A phenylalanine directly after two prolines, in a loop of the target, gives this site its character: a greasy aromatic patch with arginines nearby. The target is an acylphosphatase from Bacillaceae, possibly one domain of a longer protein, and the binder is an antibody Fv with a heavy and a light chain. Both structures and outcomes here are computed by a prediction model, not measured, and real binding may differ.

Target sequence: MECWLMKVYGRVQGVGFRYFTQTEALTLNINGWAKNEDDGTVTVYAIGTASSLEAFLTKVETGPPFAKVKKVTVNKQEEWTNPSTFQIR

Starting heavy and light chains: VH: EVQLVESGGGLIQPGGSLRLSCSASEFDFSASVMTWVRQAPGKGLEWVSIIVPGGDAYYADSVKGRFSISRDDSRNTLYLQMNSLRAEDTAVYYCARLRNRETNSGEYSTFDIWGQGTMVTVSS VL: QSALTQPPSASGSPGQSVTISCTGTRSDVGRYDPDSWYQQHPGKAPKLIISEASKRASGVPARFSGSKSGNRASLTVSGLQTEDEADYYCSSVNALIARAVFGTGTKVTVL

Folding the sequences together gives this model.
Amino acid sequence: MECWLMKVYGRVQGVGFRYFTQTEALTLNINGWAKNEDDGTVTVYAIGTASSLEAFLTKVETGPPFAKVKKVTVNKQEEWTNPSTFQIR
Amino acid sequence: EVQLVESGGGLIQPGGSLRLSCSASEFDFSASVMTWVRQAPGKGLEWVSIIVPGGDAYYADSVKGRFSISRDDSRNTLYLQMNSLRAEDTAVYYCARLRNRETNSGEYSTFDIWGQGTMVTVSS
Amino acid sequence: QSALTQPPSASGSPGQSVTISCTGTRSDVGRYDPDSWYQQHPGKAPKLIISEASKRASGVPARFSGSKSGNRASLTVSGLQTEDEADYYCSSVNALIARAVFGTGTKVTVL
């Protein structure tokens, strides 16, 4: 089990991105949350197996149809708390 | 004043092709999600196609493979190329802008600007 | 695939209220929850009247109101006037798959 903190850049707010991310996370058994930030980015906090997180990252990089993802940065976390689901914040 | 004006409708034989145009003015077309919606005579509204900024396109199952939506952002113009036309494609075709909004409780999309429509008749 | 079902017709006398329902006919992943309403007079293009389930579009009279519970939306026209005689459509867009659906339509007659 690993925890990844992702920052998503592009036209990614107001386009259903957090709901897309939640749907994909539930499919891949990823816990965490997605939050719109004041700077126009989306923060994604994700906990799962390494293989599930790699698949999840591919989905996040693609984004939903109305979004345009330019870049995703990933920072692996050394310490984390494991939420029981994937939330929209 | 915000406007969408469709053109290119007409009478065509089954199996034929037709290209519809939609001229946009008074809003940022290049940043907008654009759509085609049709209405057969005496029938309800039917969604046909969506195109997002950047050009990715999506289609109703009834037209997929036969219709192609495109946009020219330099001319503020939306297009619908209709190939292999069938009698059931007979309709008024509207272009419309799709406005998307996202809140913490939900996502909402509405067709907030509509053109007047252009009539396509597919008949022998 | 989900569809949005509306009654084919509704009627009322001037001054009365008419309520139109719109219900999703299927429930699965990627379902359609109706949240917008359009008015269409004969020979005219549709016009947005309600967005976000209950928010009136600019210039729409206060006698139009919308509500939603689950997969069911309602449009109410209170104080019915002759010019309210039109076809009414609900709509939903599933942004996850970039697909849209309109309700089956309701013809409102003012008696």

Residues are numbered sequentially along each chain. The phenylalanine is target Phe66, preceded by Pro64 and Pro65. Around it lie the loop residues Arg11, Gly14, Val15 and Gly16, the helical stretch from Phe17 to Phe20, and the strand residue Asn36. In the starting model, heavy Val33, Val52, Leu98 and Asn100 and light Ala95 all rest against Phe66. Heavy Tyr58 and light Ala98 cover Pro65, while light Leu96 meets Phe20. On the polar side, heavy Glu102 forms a salt bridge with target Arg18, and its side chain hydrogen-bonds to the backbone of Gly14, Val15 and Gly16. This starting design is the first baseline.

### Candidate 1: heavy Leu98→Arg

Heavy Leu98 sits in CDR-H3, where its nonpolar side chain lies against target Phe66. The change puts a long, positively charged side chain in its place. It is predicted to impair binding, so the baseline stays as it is. The model does not place Arg98 reliably, so its new contacts are unknown. A plausible reason is that a charged group is a poor substitute for leucine beside a nonpolar ring.

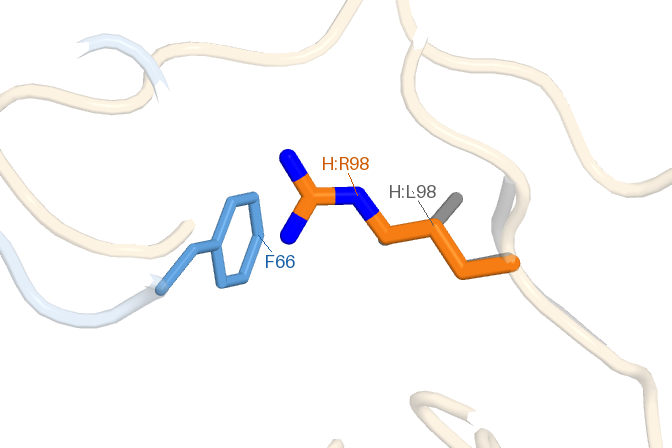
Heavy Leu98→Arg near target Phe66, with the old side chain in gray, the new one in orange and the target residue in blue; the variant is laid onto the earlier design's pose. Throughout, dashed lines are the polar contacts of just the one model drawn; the text goes by what most predictions agree on, which may be fewer bonds.

### Candidate 2: heavy Glu102→Met / light Ile97→Val

Heavy Glu102, in CDR-H3, holds the salt bridge to target Arg18 and the side-chain hydrogen bonds to the Gly14–Gly16 backbone. Light Ile97, in CDR-L3, only grazes target Pro65. Together the changes are predicted to impair binding, and the baseline is kept. Neither new side chain has a dependable position in the model. Methionine cannot supply the negative charge that glutamate offers Arg18, which may contribute, but the pair does not show how much each change matters.

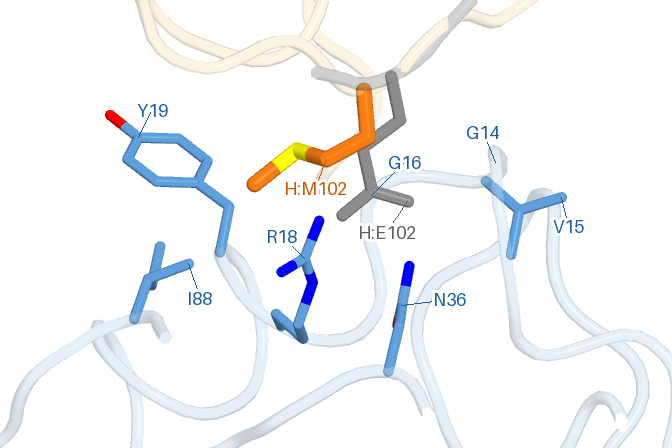
Heavy Glu102→Met, drawn with target Gly14, Val15, Gly16, Arg18, Tyr19, Asn36 and Ile88.

### Candidate 3: heavy Ser105→Val / light Ala98→Ser

Heavy Ser105, in CDR-H3, makes only slight contact with target Tyr19, whereas light Ala98, in CDR-L3, sits against target Pro65. The double change is predicted to impair binding and is not carried forward. The model is unsure where either replacement lies. Serine brings polarity to a spot facing a nonpolar proline, a possible part of the cause, though the heavy change cannot be ruled out.

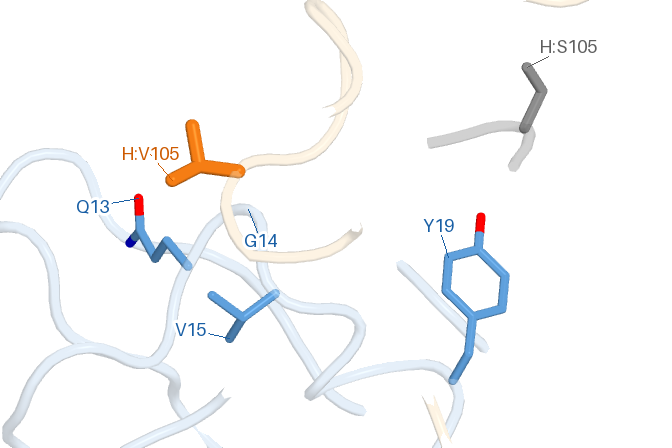
Heavy Ser105→Val near target Gln13, Gly14, Val15 and Tyr19, with the variant laid onto the earlier design's pose.

### Candidate 4: heavy Asn100→Leu

Heavy Asn100, in CDR-H3, places a polar side chain against target Phe66. Leucine is of similar size but nonpolar. This change is predicted to improve binding, and it becomes part of the baseline. Leu100 keeps the contact with Phe66, and heavy Ile50 now reaches the same ring. The likely reason is polarity: leucine suits an aromatic surface better than an amide does.

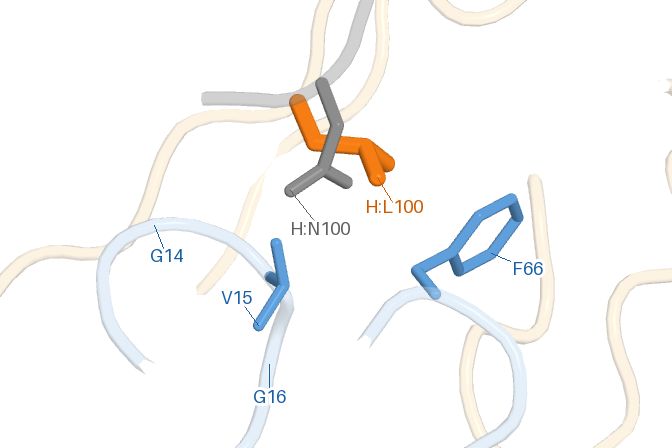
Heavy Asn100→Leu, drawn with target Gly14, Val15, Gly16 and Phe66.

### Candidate 5: heavy Gly106→Ile

Heavy Gly106, in CDR-H3, has no side chain to offer; its backbone hydrogen-bonds to target Tyr19. Isoleucine adds nonpolar bulk. Predicted binding is about the same, and the baseline keeps glycine. Ile106 has no steady contact with the target. Around it, Glu102 gains a hydrogen bond to Asn36 but loses those to the Val15 and Gly16 backbone, while the side chain of heavy Glu107 bonds to the Gly16 backbone. The backbone bond from heavy Pro53 to Arg11 also disappears. These gains and losses may roughly cancel.

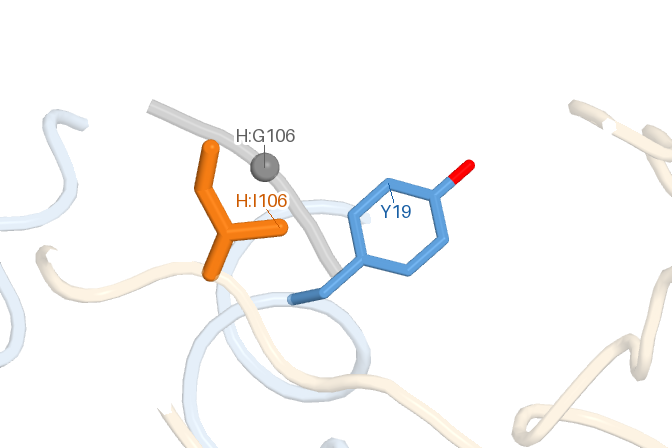
Heavy Gly106→Ile beside target Tyr19.

### Candidate 6: heavy Glu102→Asp / light Ile97→Trp

Heavy Glu102 still bridges to target Arg18 and bonds to the Gly14–Gly16 backbone, and light Ile97 still only brushes Pro65. Here the acid is shortened while the light residue becomes a large aromatic. The pair is predicted to impair binding, leaving the baseline unchanged. Asp102 retains the salt bridge but reaches only the backbone of Gly16, and Trp97 gains little on Pro65. Heavy Asn104 also loses its backbone bond to Tyr19. Aspartate's shorter reach may be part of the explanation, but the two changes are not separated.

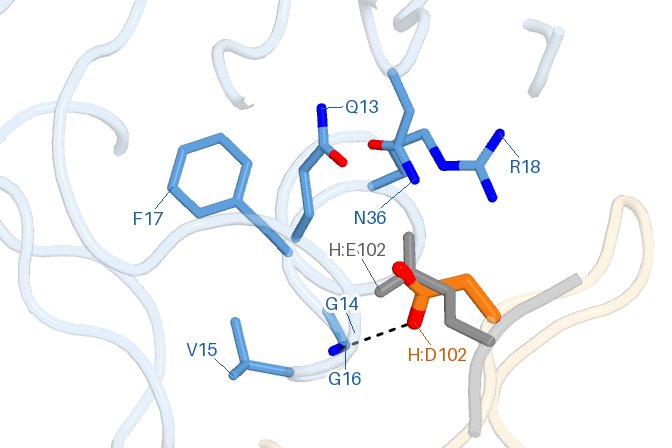
Heavy Glu102→Asp, drawn with target Gln13, Gly14, Val15, Gly16, Phe17, Arg18 and Asn36.

### Candidate 7: heavy Leu100→Tyr / light Leu96→Trp

Heavy Leu100 lies on target Phe66, and light Leu96, in CDR-L3, lies on target Phe20. Both become larger aromatics. The combination is predicted to impair binding, so both leucines stay. This happens despite broader contact: Tyr100 touches Val15, Gly16 and Phe66, and Trp96 spreads over Phe20, Thr23 and Glu24. Meanwhile light Ala98 loses its contact with Phe66. More contact is evidently not enough here, and the listed contacts do not say which change is at fault.

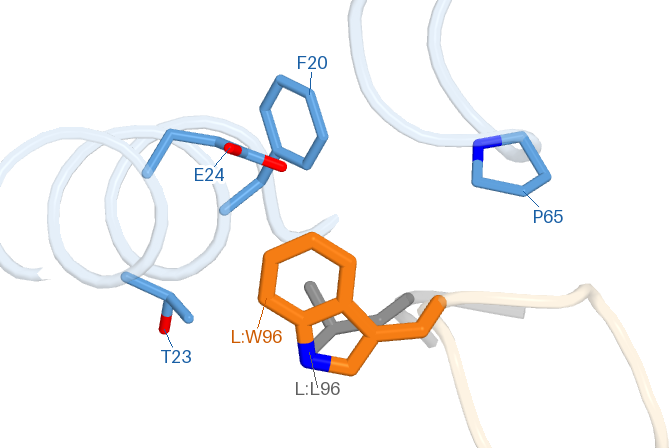
Light Leu96→Trp, drawn with target Phe20, Thr23, Glu24 and Pro65.

### Candidate 8: heavy Val33→Phe / light Ala95→Leu

Heavy Val33, in CDR-H1, and light Ala95, in CDR-L3, both touch target Phe66 with small nonpolar side chains. Each is replaced by a larger nonpolar one. The pair is predicted to improve binding and enters the baseline. Phe33 stays on Phe66, and Leu95 covers both Phe66 and Gly16. Heavy Tyr58 gains contact with Phe66 and a side-chain hydrogen bond to the Pro65 backbone, although heavy Leu98 no longer touches Phe66. Greater nonpolar bulk around the ring is the probable benefit, shared between two changes that are not tested apart.

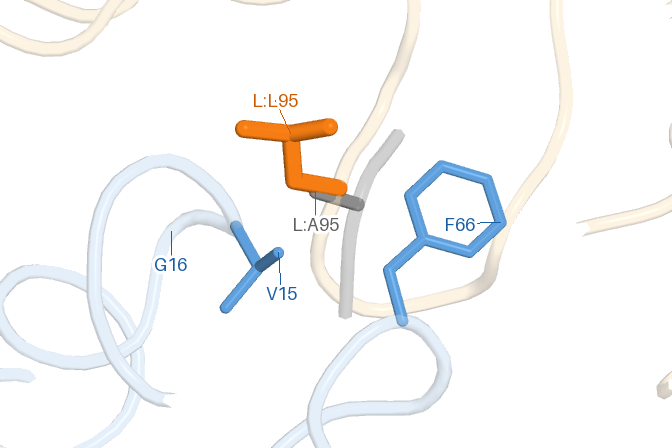
Light Ala95→Leu, drawn with target Val15, Gly16 and Phe66.

### Candidate 9: heavy Glu107→Asp

Heavy Glu107, in CDR-H3, rests against target Tyr19. Aspartate keeps the negative charge on a shorter side chain. The change is predicted to improve binding and is carried forward. Yet Asp107 makes only marginal contact with Gly16 and Tyr19 in this model, so the contacts do not account for the gain.

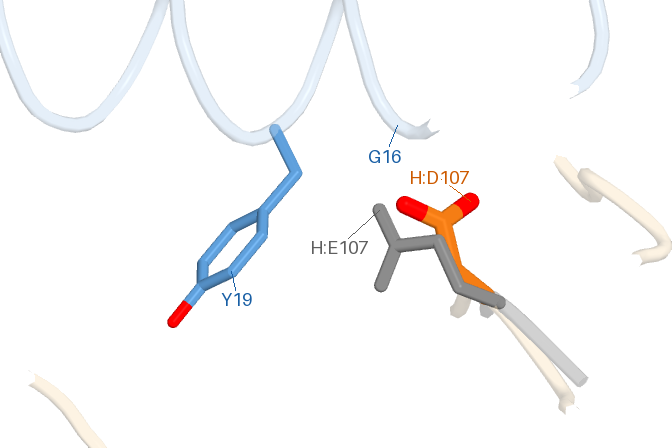
Heavy Glu107→Asp near target Gly16 and Tyr19.

### Candidate 10: heavy Phe33→Tyr

Heavy Phe33 lies on target Phe66. Tyrosine preserves the aromatic ring and adds a hydroxyl group. This is predicted to impair binding, and the baseline keeps phenylalanine. Tyr33 still contacts Phe66, so the difference may lie in the added polarity, which finds no listed partner on the target.

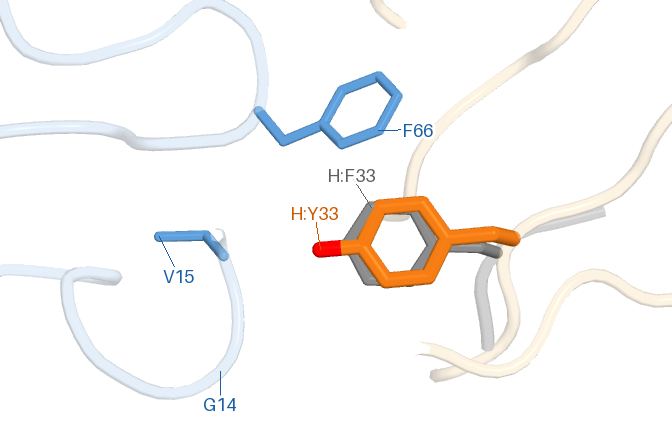
Heavy Phe33→Tyr, drawn with target Gly14, Val15 and Phe66.

### Candidate 11: heavy Glu102→Ala / heavy Gly106→Glu

In the current baseline, the side chain of heavy Glu102 hydrogen-bonds to target Asn36 and to the Gly14 backbone, but no longer has a listed salt bridge with Arg18. Heavy Gly106 has no steady contact. One change removes an acid from CDR-H3 and the other introduces one nearby. Together they are predicted to improve binding, and both join the baseline. Ala102 only skirts Gly14, Arg18 and Asn36, while the backbones of Glu106, Thr103 and Asn104 all hydrogen-bond to Arg18. Heavy Phe33 also reaches Arg11, whereas Leu100 loses its contact with Phe66. The new backbone bonds may compensate for those of Glu102, but neither change can be credited alone.

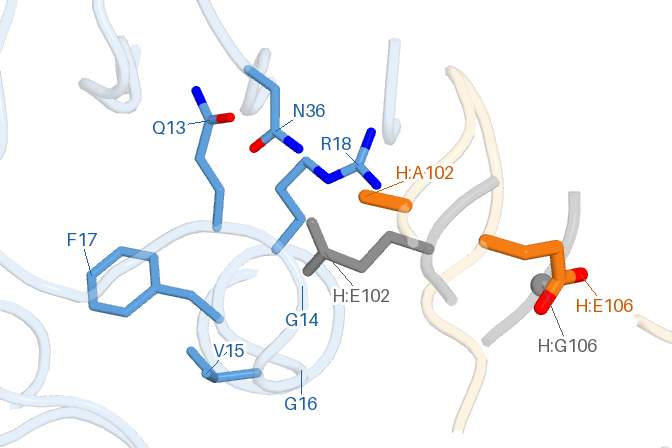
Heavy Glu102→Ala / Gly106→Glu, drawn with target Gln13, Gly14, Val15, Gly16, Phe17, Arg18 and Asn36.

### Candidate 12: heavy Val52→Leu

Heavy Val52, in CDR-H2, sits against target Phe66. Leucine is slightly larger and equally nonpolar. Predicted binding is essentially unchanged, and valine remains in the baseline. Leu52 makes the same contact, which suggests that either nonpolar side chain serves here.

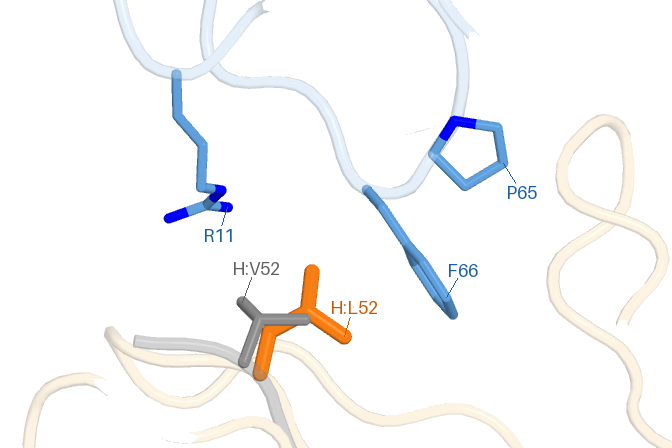
Heavy Val52→Leu, drawn with target Arg11, Pro65 and Phe66.

### Candidate 13: heavy Phe33→Thr

Heavy Phe33 now touches both target Arg11 and Phe66. Threonine is much smaller and partly polar. The change is predicted to impair binding and is set aside. Thr33 has no lasting contact with the target, so the loss of nonpolar bulk is the likely reason.

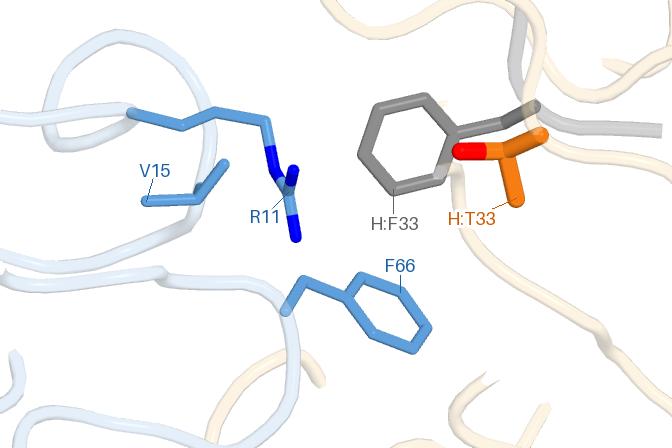
Heavy Phe33→Thr, drawn with target Arg11, Val15 and Phe66.

### Candidate 14: heavy Ser105→Asp

Heavy Ser105 sits at the margin of the contact, just meeting target Arg18 and Ile88. Aspartate adds a negative charge near an arginine. Even so, predicted binding hardly moves, and serine stays. Asp105 has the same slight contacts, perhaps too peripheral for its charge to count.

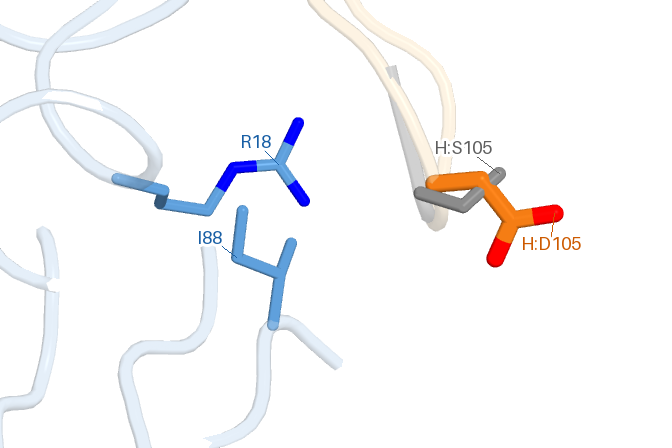
Heavy Ser105→Asp near target Arg18 and Ile88.

### Candidate 15: heavy Phe33→Arg

Heavy Phe33 again starts in contact with target Arg11 and Phe66. Arginine replaces the ring with a long, positively charged chain. It is predicted to impair binding severely, and the baseline is retained. Arg33 lies close to Arg11, and the backbone bond from Glu106 to Arg18 is lost, though Leu100 gains contact with Val15. Repulsion between like charges is the probable cause.

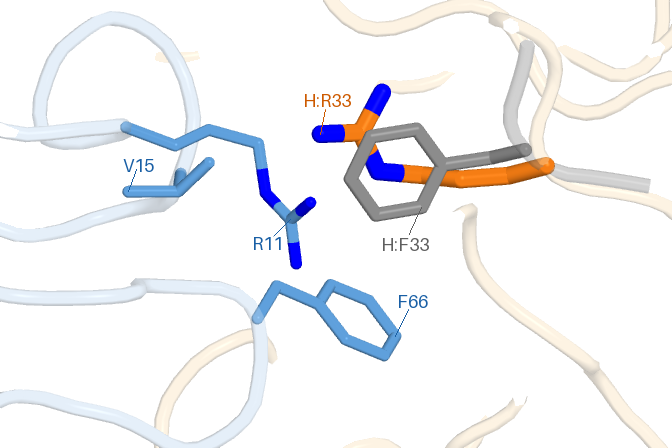
Heavy Phe33→Arg, drawn with target Arg11, Val15 and Phe66.

### Candidate 16: heavy Phe33→Ile / heavy Asn104→Tyr

Heavy Phe33 touches target Arg11 and Phe66, and the backbone of heavy Asn104 hydrogen-bonds to Arg18. The first change swaps an aromatic for a branched nonpolar residue; the second adds a large aromatic. The pair is predicted to impair binding and is not adopted. Ile33 keeps Phe66 but loses Arg11. Tyr104 keeps the backbone bond and adds contact with Arg89, yet the bond from Glu106 to Arg18 goes. Isoleucine's smaller reach may contribute, but the effects remain entangled.

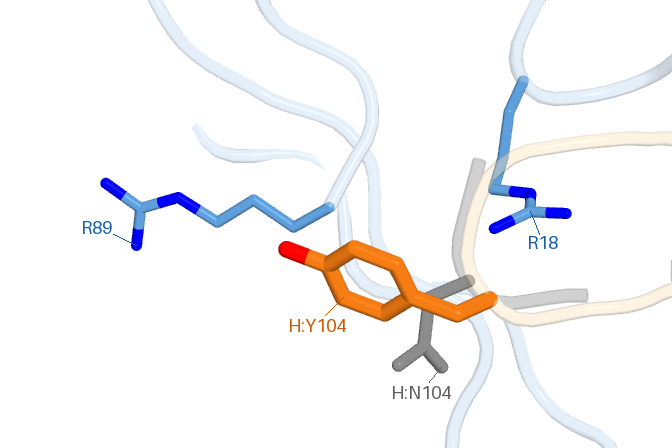
Heavy Asn104→Tyr, drawn with target Arg18 and Arg89.

### The resulting design

The best design overall is the baseline set by Candidate 11. It carries heavy Val33→Phe / Asn100→Leu / Glu102→Ala / Gly106→Glu / Glu107→Asp and light Ala95→Leu, and its binding is predicted to be far better than that of the starting design.

Final heavy and light chains: VH: EVQLVESGGGLIQPGGSLRLSCSASEFDFSASFMTWVRQAPGKGLEWVSIIVPGGDAYYADSVKGRFSISRDDSRNTLYLQMNSLRAEDTAVYYCARLRLRATNSEDYSTFDIWGQGTMVTVSS VL: QSALTQPPSASGSPGQSVTISCTGTRSDVGRYDPDSWYQQHPGKAPKLIISEASKRASGVPARFSGSKSGNRASLTVSGLQTEDEADYYCSSVNLLIARAVFGTGTKVTVL

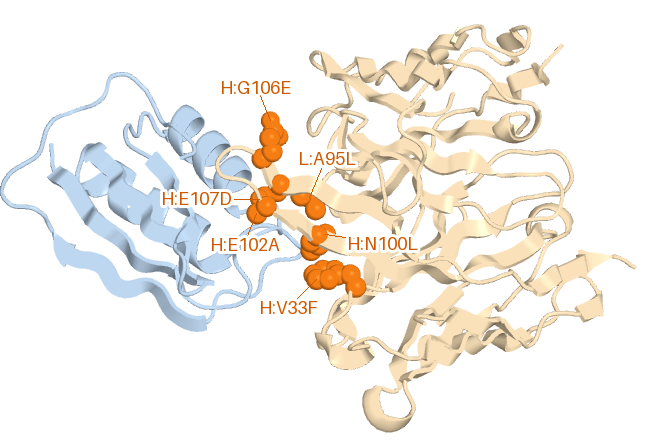
The whole final complex, with the target in pale blue, the binder in pale orange and the side chains that differ from the start as orange spheres.

### What this site asks of a binder

The predictions favor a nonpolar enclosure around target Phe66 and Pro65. Heavy position 33 is the clearest case: phenylalanine is preferred to tyrosine, threonine and especially arginine, and isoleucine also loses, though alongside another change. Heavy 50 and 52 suit nonpolar side chains, with valine and leucine equivalent at 52. Heavy Tyr58 adds a hydrogen bond to the Pro65 backbone. On the light chain, leucine at 95 and 96 and alanine at 98 complete the enclosure, although the alternatives there were tested only in pairs. Leucine at heavy 100 improves on asparagine, even though its contact with Phe66 is absent from the final model.

Around target Arg18, the predictions favor aspartate at heavy 107, which in the final model forms a salt bridge with Arg18 and a side-chain hydrogen bond to the Gly16 backbone. The backbones of heavy 103, 104 and 106 also bond to Arg18. Heavy 102 depends on context: methionine and aspartate lose in earlier baselines, while alanine succeeds later, together with Glu106. Heavy 105 tolerates serine or aspartate.

What to avoid is chiefly positive charge at heavy 33, near Arg11, and at heavy 98. Added polarity at heavy 33 is also disfavored, and larger aromatics are no sure gain, even where they extend the contact.